Scientist: A glutamate sits on a strand in the middle of this site, between helices and loops. The target is a glutaredoxin family protein from Pseudoxanthomonas, possibly one domain of it, and the binder is a nanobody.

The target sequence is: MSRTFLILVSILAALGAGHHAWKRIKAHLEASMMDAAIVESSRNSVLVYGRDGCGYTRQMLASLQSRNIPVTYVDLDLPHASSAFHERFDGTGLAGPRGYALPVVEVDGEVSMRPTPDVVAYHFQTRD

The starting nanobody is: QVQLQESGGGLVQAGGSLRLSCAASGNISSISRMGWYRQAPGKERELVASITSLGNTKYADSVKGRFTISRDNAKNTVYLQMNSLKPEDTAVYYCAARRFRSLTYPPPPSDDYDYWGQGTQVTVSS

The two are predicted to dock like this:
């Protein structure tokens, strides 16, 4: 093997390792930032976990918006959001026998499947 | 169905630290919130700190900045780290746990928890 070939192979290996490390670091930072944003948002807004294609999700979002209630919407059609949702809620007893009924709504650290908008609004307005 | 075991109480001088532990067993995946309450002689039981399954924490104003609640999901244990202890912190400390349930109107009382530990004495001498 020529010295030039060994140098080129080493440079390519270093660039590949650096790219892989960057991708892992970036993914970890993005996940950490999302977790922190959800925790911070849970103190100051209603968290709505749902899908754009879900009629109950759209009704919940529209109702809370019309009441000027701050909402953090977590779109479960996004793979990272869906993965984080299942990582958090699987095995907790929240899911029914057919899975999760969307939207899943969190107010003041309490989580419920498909609550009414009136109950959600009341819990938010009386939270401490 | 869920059992709570407290430990870590005792006697400590003012300015000192203690860490309380609450180990949960049984159907622990059904728990949405765990917390610490305390009751001094002649006083009503009061919230000290609570933590949800999401990790959202709440603290009584009298302990903010001195106490930290945390959760170790692998051990199913909730901790209360108590720093800068004062004689006023002297009480029986109770671990409590609440199950997931539907949001209701009106909301239940703040101390409406499903499971309670036996309590552990914390005494802070001057």
């Amino acid at each position: 093997m020529s010295r030039t070939f060994l140098i080129l192979v080493s440079i390519l290996a270093a660039l590949g390792a650096g790219h892989h490390a960057w991708k892992r670091i970036k993914a970890h930072l993005e996940a950490s930032m999302m977790d922190a944003a959800i925790v911070e948002s849970s103190r100051n807004s209603v968290l709505v976990y749902g899908r754009d294609g879900c009629g109950y999700t759209r009704q919940m979002l529209a109702s809370l918006q019309s009441r000027n209630i701050p909402v953090t919407y977590v779109d479960l059609d996004l793979p990272h959001a869906s993965s984080a949702f299942h990582e958090r809620f699987d095995g907790t007893g929240l899911a029914g026998p057919r899975g999760y009924a969307l939207p899943v709504v969190e107010v003041d650290g309490e989580v419920s499947m498909r609550p009414t908008p009136d109950v959600v609004a009341y819990h938010f307005q009386t939270r401490d | 169905q869920v059992q709570l075991q407290e430990s870590g109480g005792g006697l400590v001088q003012a300015g000192g630290s203690l860490r309380l532990s609450c180990a949960a067993s049984g159907n622990i995946s059904s728990i949405s919130r765990m917390g610490w309450y305390r009751q001094a002689p002649g006083k009503e039981r009061e919230l000290v700190a609570s933590i949800t399954s999401l990790g959202n924490t709440k603290y009584a104003d009298s302990v903010k900045g001195r106490f930290t609640i945390s959760r170790d999901n692998a051990k199913n244990t909730v901790y209360l780290q108590m720093n800068s202890l004062k004689p006023e912190d002297t009480a029986v400390y109770y671990c409590a746990a609440r199950r997931f349930r539907s949001l209701t109107y009106p909301p239940p009382p703040s101390d409406d928890y499903d499971y309670w530990g036996q309590g552990t004495q914390v005494t802070v001498s001057s």

Numbering runs sequentially along each chain, with no antibody scheme. How do the two meet?

Colleague: Every structure and binding outcome here is a computed prediction, with no experimental measurement behind it. That glutamate, Glu110, forms a salt bridge with the nanobody's Arg33 in CDR1. CDR2 lies against the target helix bearing Ile38, Val39 and Ser42, while CDR3 reaches across Val111 to Tyr122 and His123.

Scientist: What does S29R do in CDR1?

Colleague: It is a predicted gain and becomes the baseline. Ser29 hydrogen bonds to the backbone of the target's Gly91, whereas arginine reaches the backbone of Glu87 and Asp90. A helix ends there, and its exposed carbonyls probably suit a positively charged donor. The binder's Arg33 also gains a salt bridge with the target's Asp108.

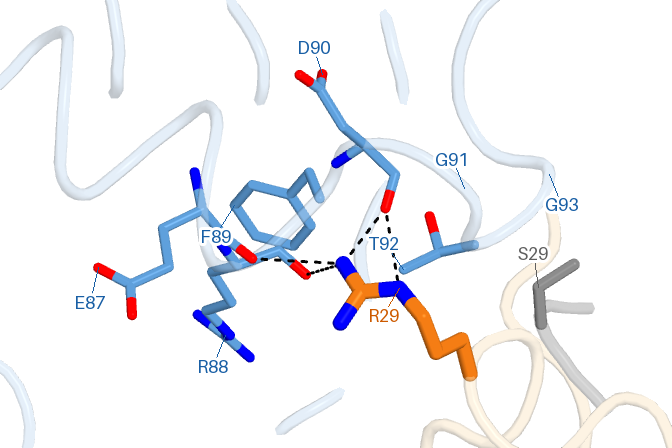
S29R near target Glu87, Asp90 and Gly91, with the old side chain gray, the new one orange and target residues blue. In every panel, a dashed line is a polar contact in that particular model; some don't hold up in repeat predictions, and the text doesn't count them.

Scientist: And L54P, in CDR2?

Colleague: This variant is expected to be a stronger binder, so the proline stays. Leu54 rests on the target's Val39 and Arg88, while Pro54 settles against Asp35 and Ile38. The compact ring may fit this helix better and stiffen the loop. The binder's Asn56 gains contact with Val39, although some contacts elsewhere go, including the new salt bridge to Asp108.

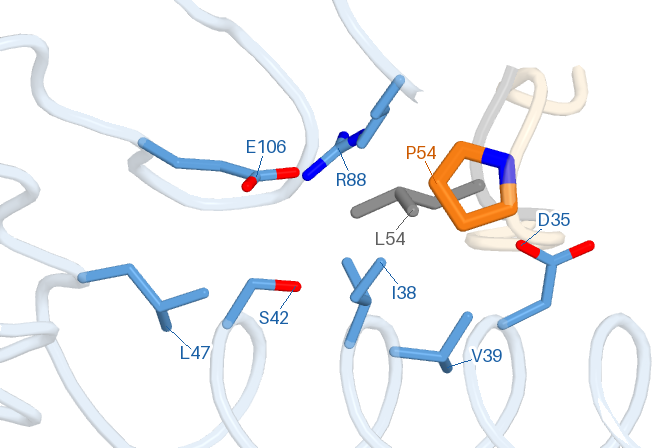
L54P with target Asp35, Ile38, Val39 and Arg88.

Scientist: What happens with F100T in CDR3?

Colleague: It is a large predicted loss. Phe100 lies against the target's Phe89, Thr92 and Val111, while threonine only grazes that patch. CDR2 also changes its footing, with Pro54 leaving Asp35 and Ile38. The aromatic ring seems to be a hydrophobic anchor that a small polar group cannot replace.

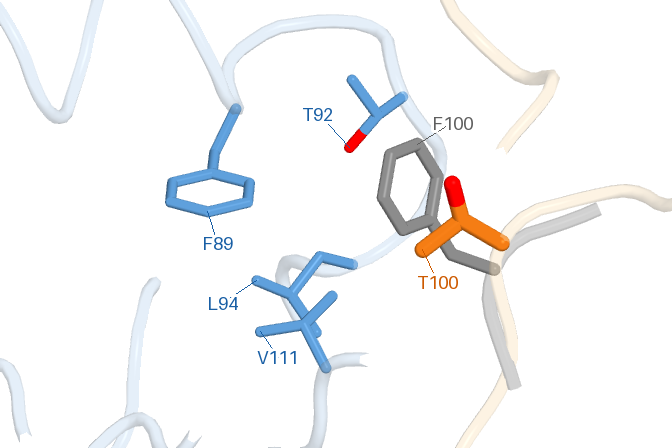
F100T with target Phe89, Thr92, Leu94 and Val111.

Scientist: How does T52V fare in CDR2?

Colleague: Predicted binding is weaker. Both side chains sit against the target's Gly109, but the binder's Pro54 loses Asp35, and Asn56 loses Val39 and Ser42. Valine has much the same shape as threonine, so the missing hydroxyl may be what helps position this loop.

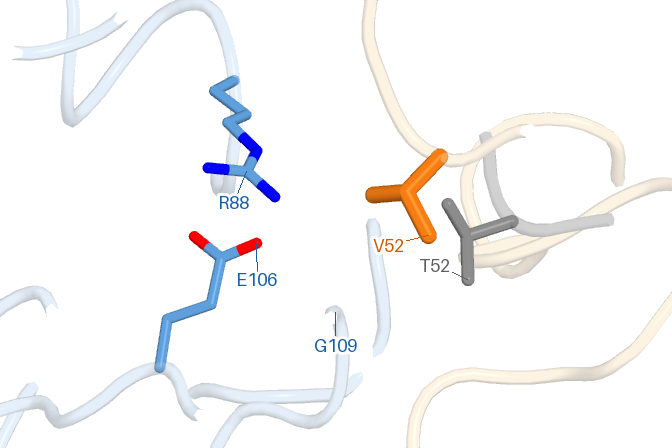
T52V with target Arg88, Glu106 and Gly109.

Scientist: What about P54K?

Colleague: That is expected to reduce affinity sharply. Lysine gives up the proline's contacts with the target's Asp35 and Ile38. It finds a salt bridge with Glu106, but also brings its positive charge close to Arg88. Repulsion and lost packing probably outweigh the new ion pair.

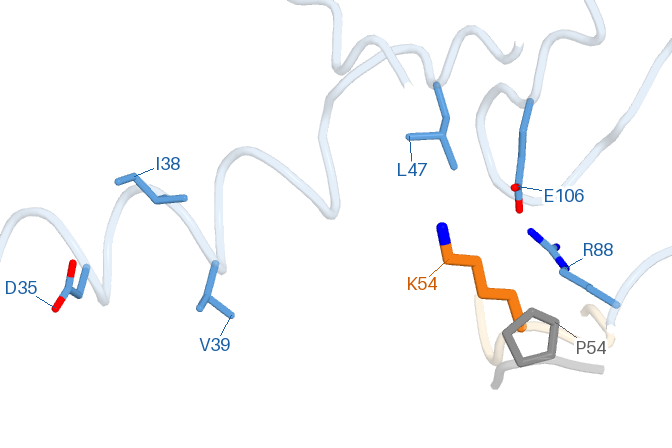
P54K with target Asp35, Ile38, Arg88 and Glu106.

Scientist: Suppose R29D and N56Q come together?

Colleague: The variant is far inferior by the score. In the baseline, Arg29 bonds to the backbone of the target's Glu87, Arg88 and Asp90, and Asn56 touches Val39 and hydrogen bonds to Ser42. The variant has no reliable placement, so its contacts cannot be read. Aspartate would plausibly be repelled by those carbonyls and acids, but the two edits cannot be separated.

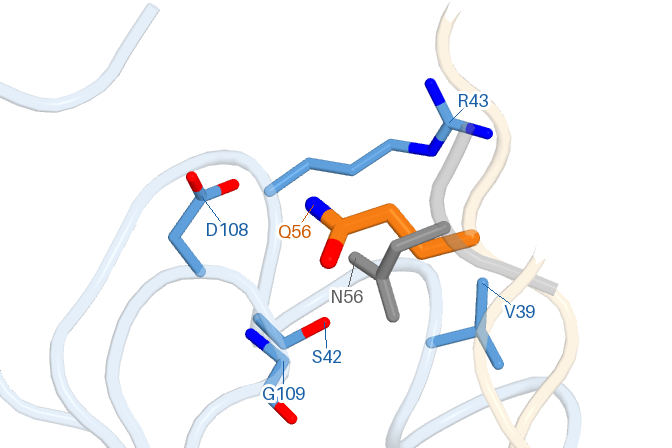
N56Q with target Val39, Ser42 and Arg43.

Scientist: And N56L with S102T?

Colleague: The pair is expected to enhance affinity, and both edits enter the baseline. Leu56 gives up the hydrogen bond to the target's Ser42 and lies against Val39 and Arg43, whose long aliphatic stem can suit a nonpolar partner. In CDR3, Thr102 only brushes the target's Ser112, as the serine does. The visible change is at position 56, though neither edit is tested alone.

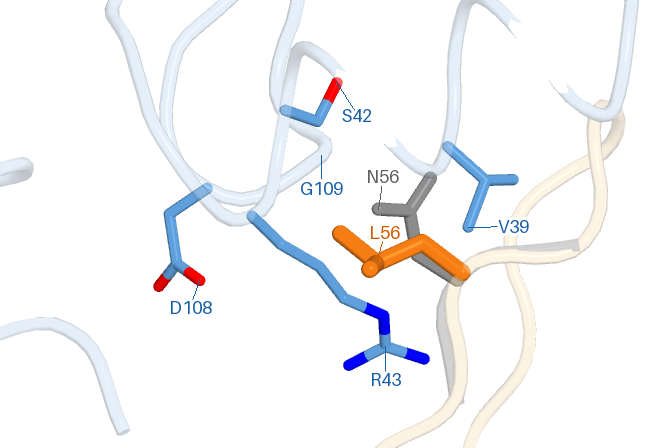
N56L with target Val39, Ser42 and Arg43.

Scientist: What comes of R98Y with R101D, both in CDR3?

Colleague: Predicted binding is much weaker. In the baseline, Arg98 forms a salt bridge with the target's Glu110, and Arg101 skims Val111 and Ser112. With both replaced, the complex has no trustworthy arrangement. Removing two positive charges and adding a negative one may be costly beside an acidic site, but either edit could be responsible.

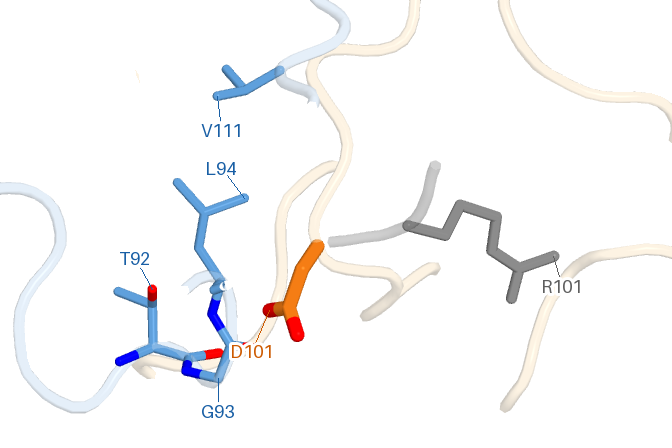
R101D, with the variant laid onto the earlier design's pose, near target Thr92, Leu94 and Val111.

Scientist: How about R29M with G55S?

Colleague: Together they are a large predicted loss. Met29 rests on the target's Thr92 but cannot make arginine's hydrogen bonds to the backbone. In CDR2, Ser55 hardly meets Val39, just like the glycine. The lost bonds are a plausible cause, although replacing glycine could also strain the loop.

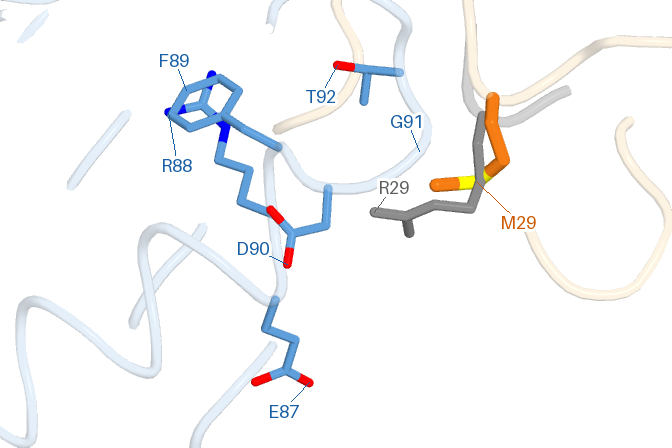
R29M with target Glu87, Arg88, Asp90 and Thr92.

Scientist: And R29K?

Colleague: Predicted binding is about the same, and the baseline keeps arginine. Lysine loses the bond to the target's Arg88 but retains those to the backbone of Glu87 and Asp90, and it also lies along Gly91 and Thr92. That suggests a long, positively charged donor matters more here than arginine in particular.

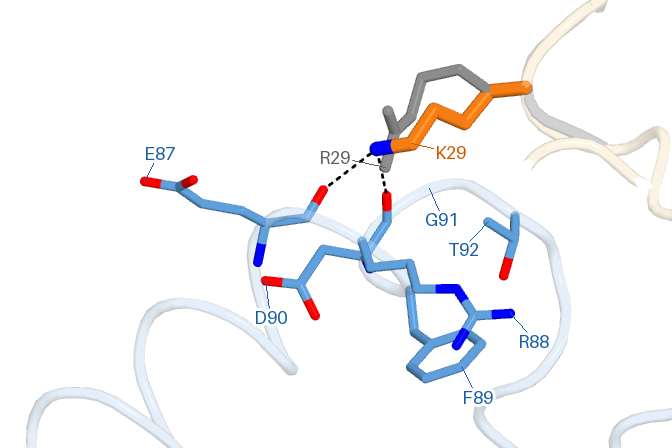
R29K with target Glu87, Asp90, Gly91 and Thr92.

Scientist: What do R33M and T104P do together?

Colleague: This variant is expected to be a weaker binder. Met33 loses arginine's salt bridge with the target's Glu110 and its hydrogen bond to the Asp108 backbone. In CDR3, the backbone of Thr104 bonds to the target's His123, whereas proline, which has no amide hydrogen, makes no lasting contact. The binder's Leu103 also loses its backbone bond to Ser112. Both edits remove polar contacts, so the cost cannot be assigned to one.

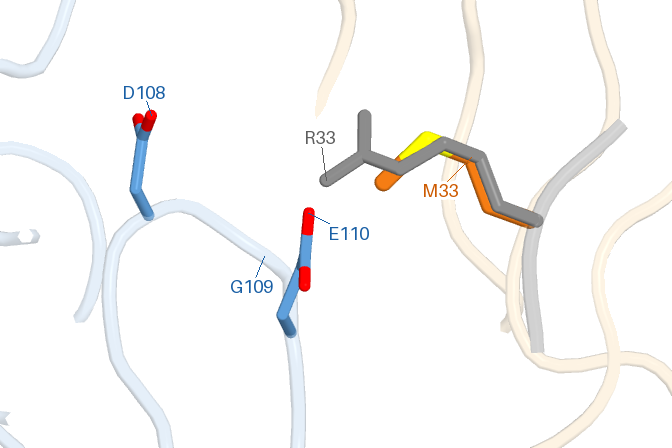
R33M with target Asp108, Gly109 and Glu110.

Scientist: What does P54Y give?

Colleague: It is far inferior by the score. Tyrosine keeps the proline's contacts with the target's Asp35 and Ile38 and adds Val39 and Arg88, so the contacts alone do not explain it. Since leucine and lysine also trail proline, the loop may depend on a small, rigid residue here.

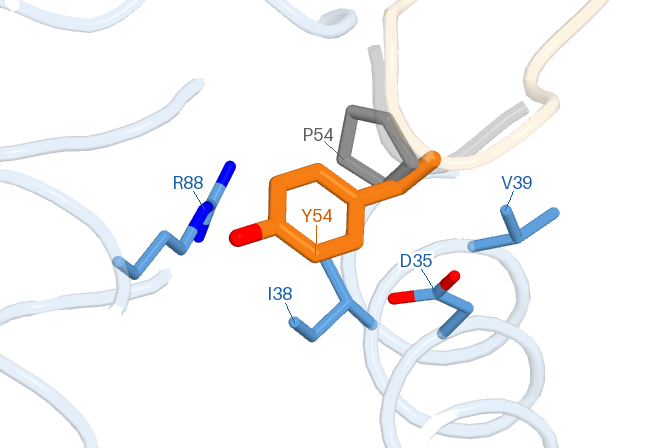
P54Y with target Asp35, Ile38, Val39 and Arg88.

Scientist: And R33Y by itself?

Colleague: That is expected to reduce affinity greatly. Tyrosine scarcely reaches the target's Gly109 and Glu110, losing both the salt bridge and the bond to the Asp108 backbone. The binder's Leu103 again loses its bond to Ser112. As a single edit, this points to Arg33 being important in its own right, probably for both charge and hydrogen bonding.

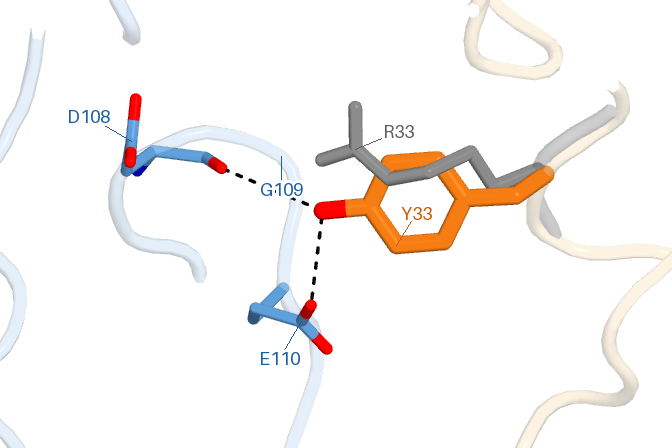
R33Y with target Asp108, Gly109 and Glu110.

Scientist: How does R98L compare?

Colleague: Predicted affinity is essentially unchanged, and Arg98 stays. Leucine makes only glancing contact with the target's Glu110, so this salt bridge appears dispensable, perhaps because the binder's Arg33 already pairs with that glutamate. Its loss alone is therefore unlikely to explain the result for R98Y with R101D.

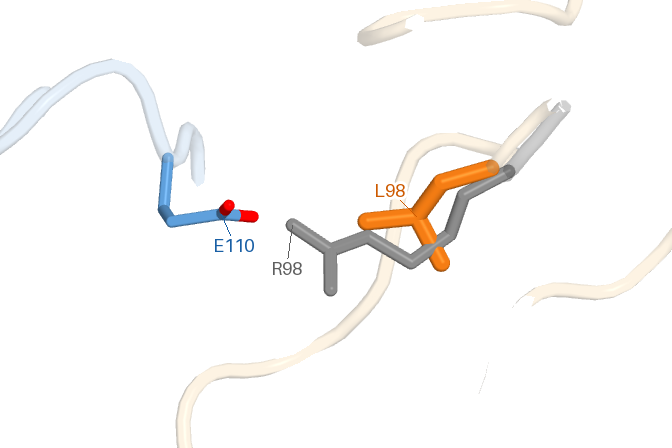
R98L with target Glu110.

Scientist: What about L56I?

Colleague: Predicted binding is far weaker. Isoleucine still meets the target's Val39, but touches Ser42 in place of Arg43. Branching next to the backbone may shorten its reach or disturb the loop, though so modest a contact change does not fully explain the size of the drop.

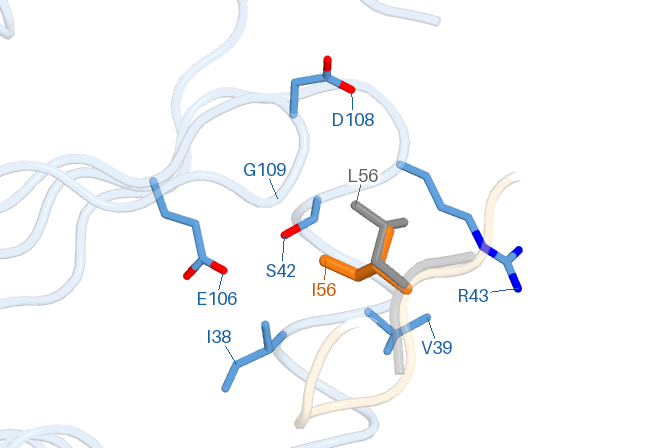
L56I with target Val39, Ser42 and Arg43.

Scientist: Which design comes out best overall?

Colleague: The one carrying S29R, L54P, N56L and S102T. It is expected to be a much stronger binder than the start, and its interface is modelled with confidence.

Its sequence is: QVQLQESGGGLVQAGGSLRLSCAASGNIRSISRMGWYRQAPGKERELVASITSPGLTKYADSVKGRFTISRDNAKNTVYLQMNSLKPEDTAVYYCAARRFRTLTYPPPPSDDYDYWGQGTQVTVSS

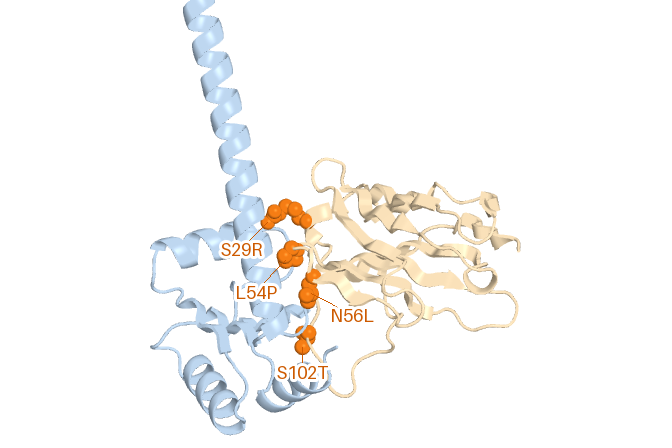
The whole final complex, with the target pale blue, the binder pale orange and side chains that differ from the start as orange spheres.

Scientist: So what does this target want from a binder?

Colleague: In CDR1, the predictions favor arginine or lysine at position 29, facing the target's backbone from Glu87 to Asp90, and arginine at 33, engaging Asp108 and Glu110. In CDR2 they favor threonine at 52, proline at 54 and leucine at 56, the latter two lying along the target helix from Asp35 to Arg43. In CDR3 they favor phenylalanine at 100 over the target's Phe89, Thr92 and Val111, while position 98 tolerates leucine.

The binder's Lys58 pairs with Asp108, and its Leu103, Thr104, Tyr105 and Pro107 cover the target's Ser112, Tyr122 and His123, but none is tested alone.

The predictions argue against shrinking Phe100 to threonine, replacing Arg33 with tyrosine, or putting lysine or tyrosine at 54. Even the close substitutes valine at 52 and isoleucine at 56 are disfavored, and variants lacking both arginine and lysine at 29 generally rank lower.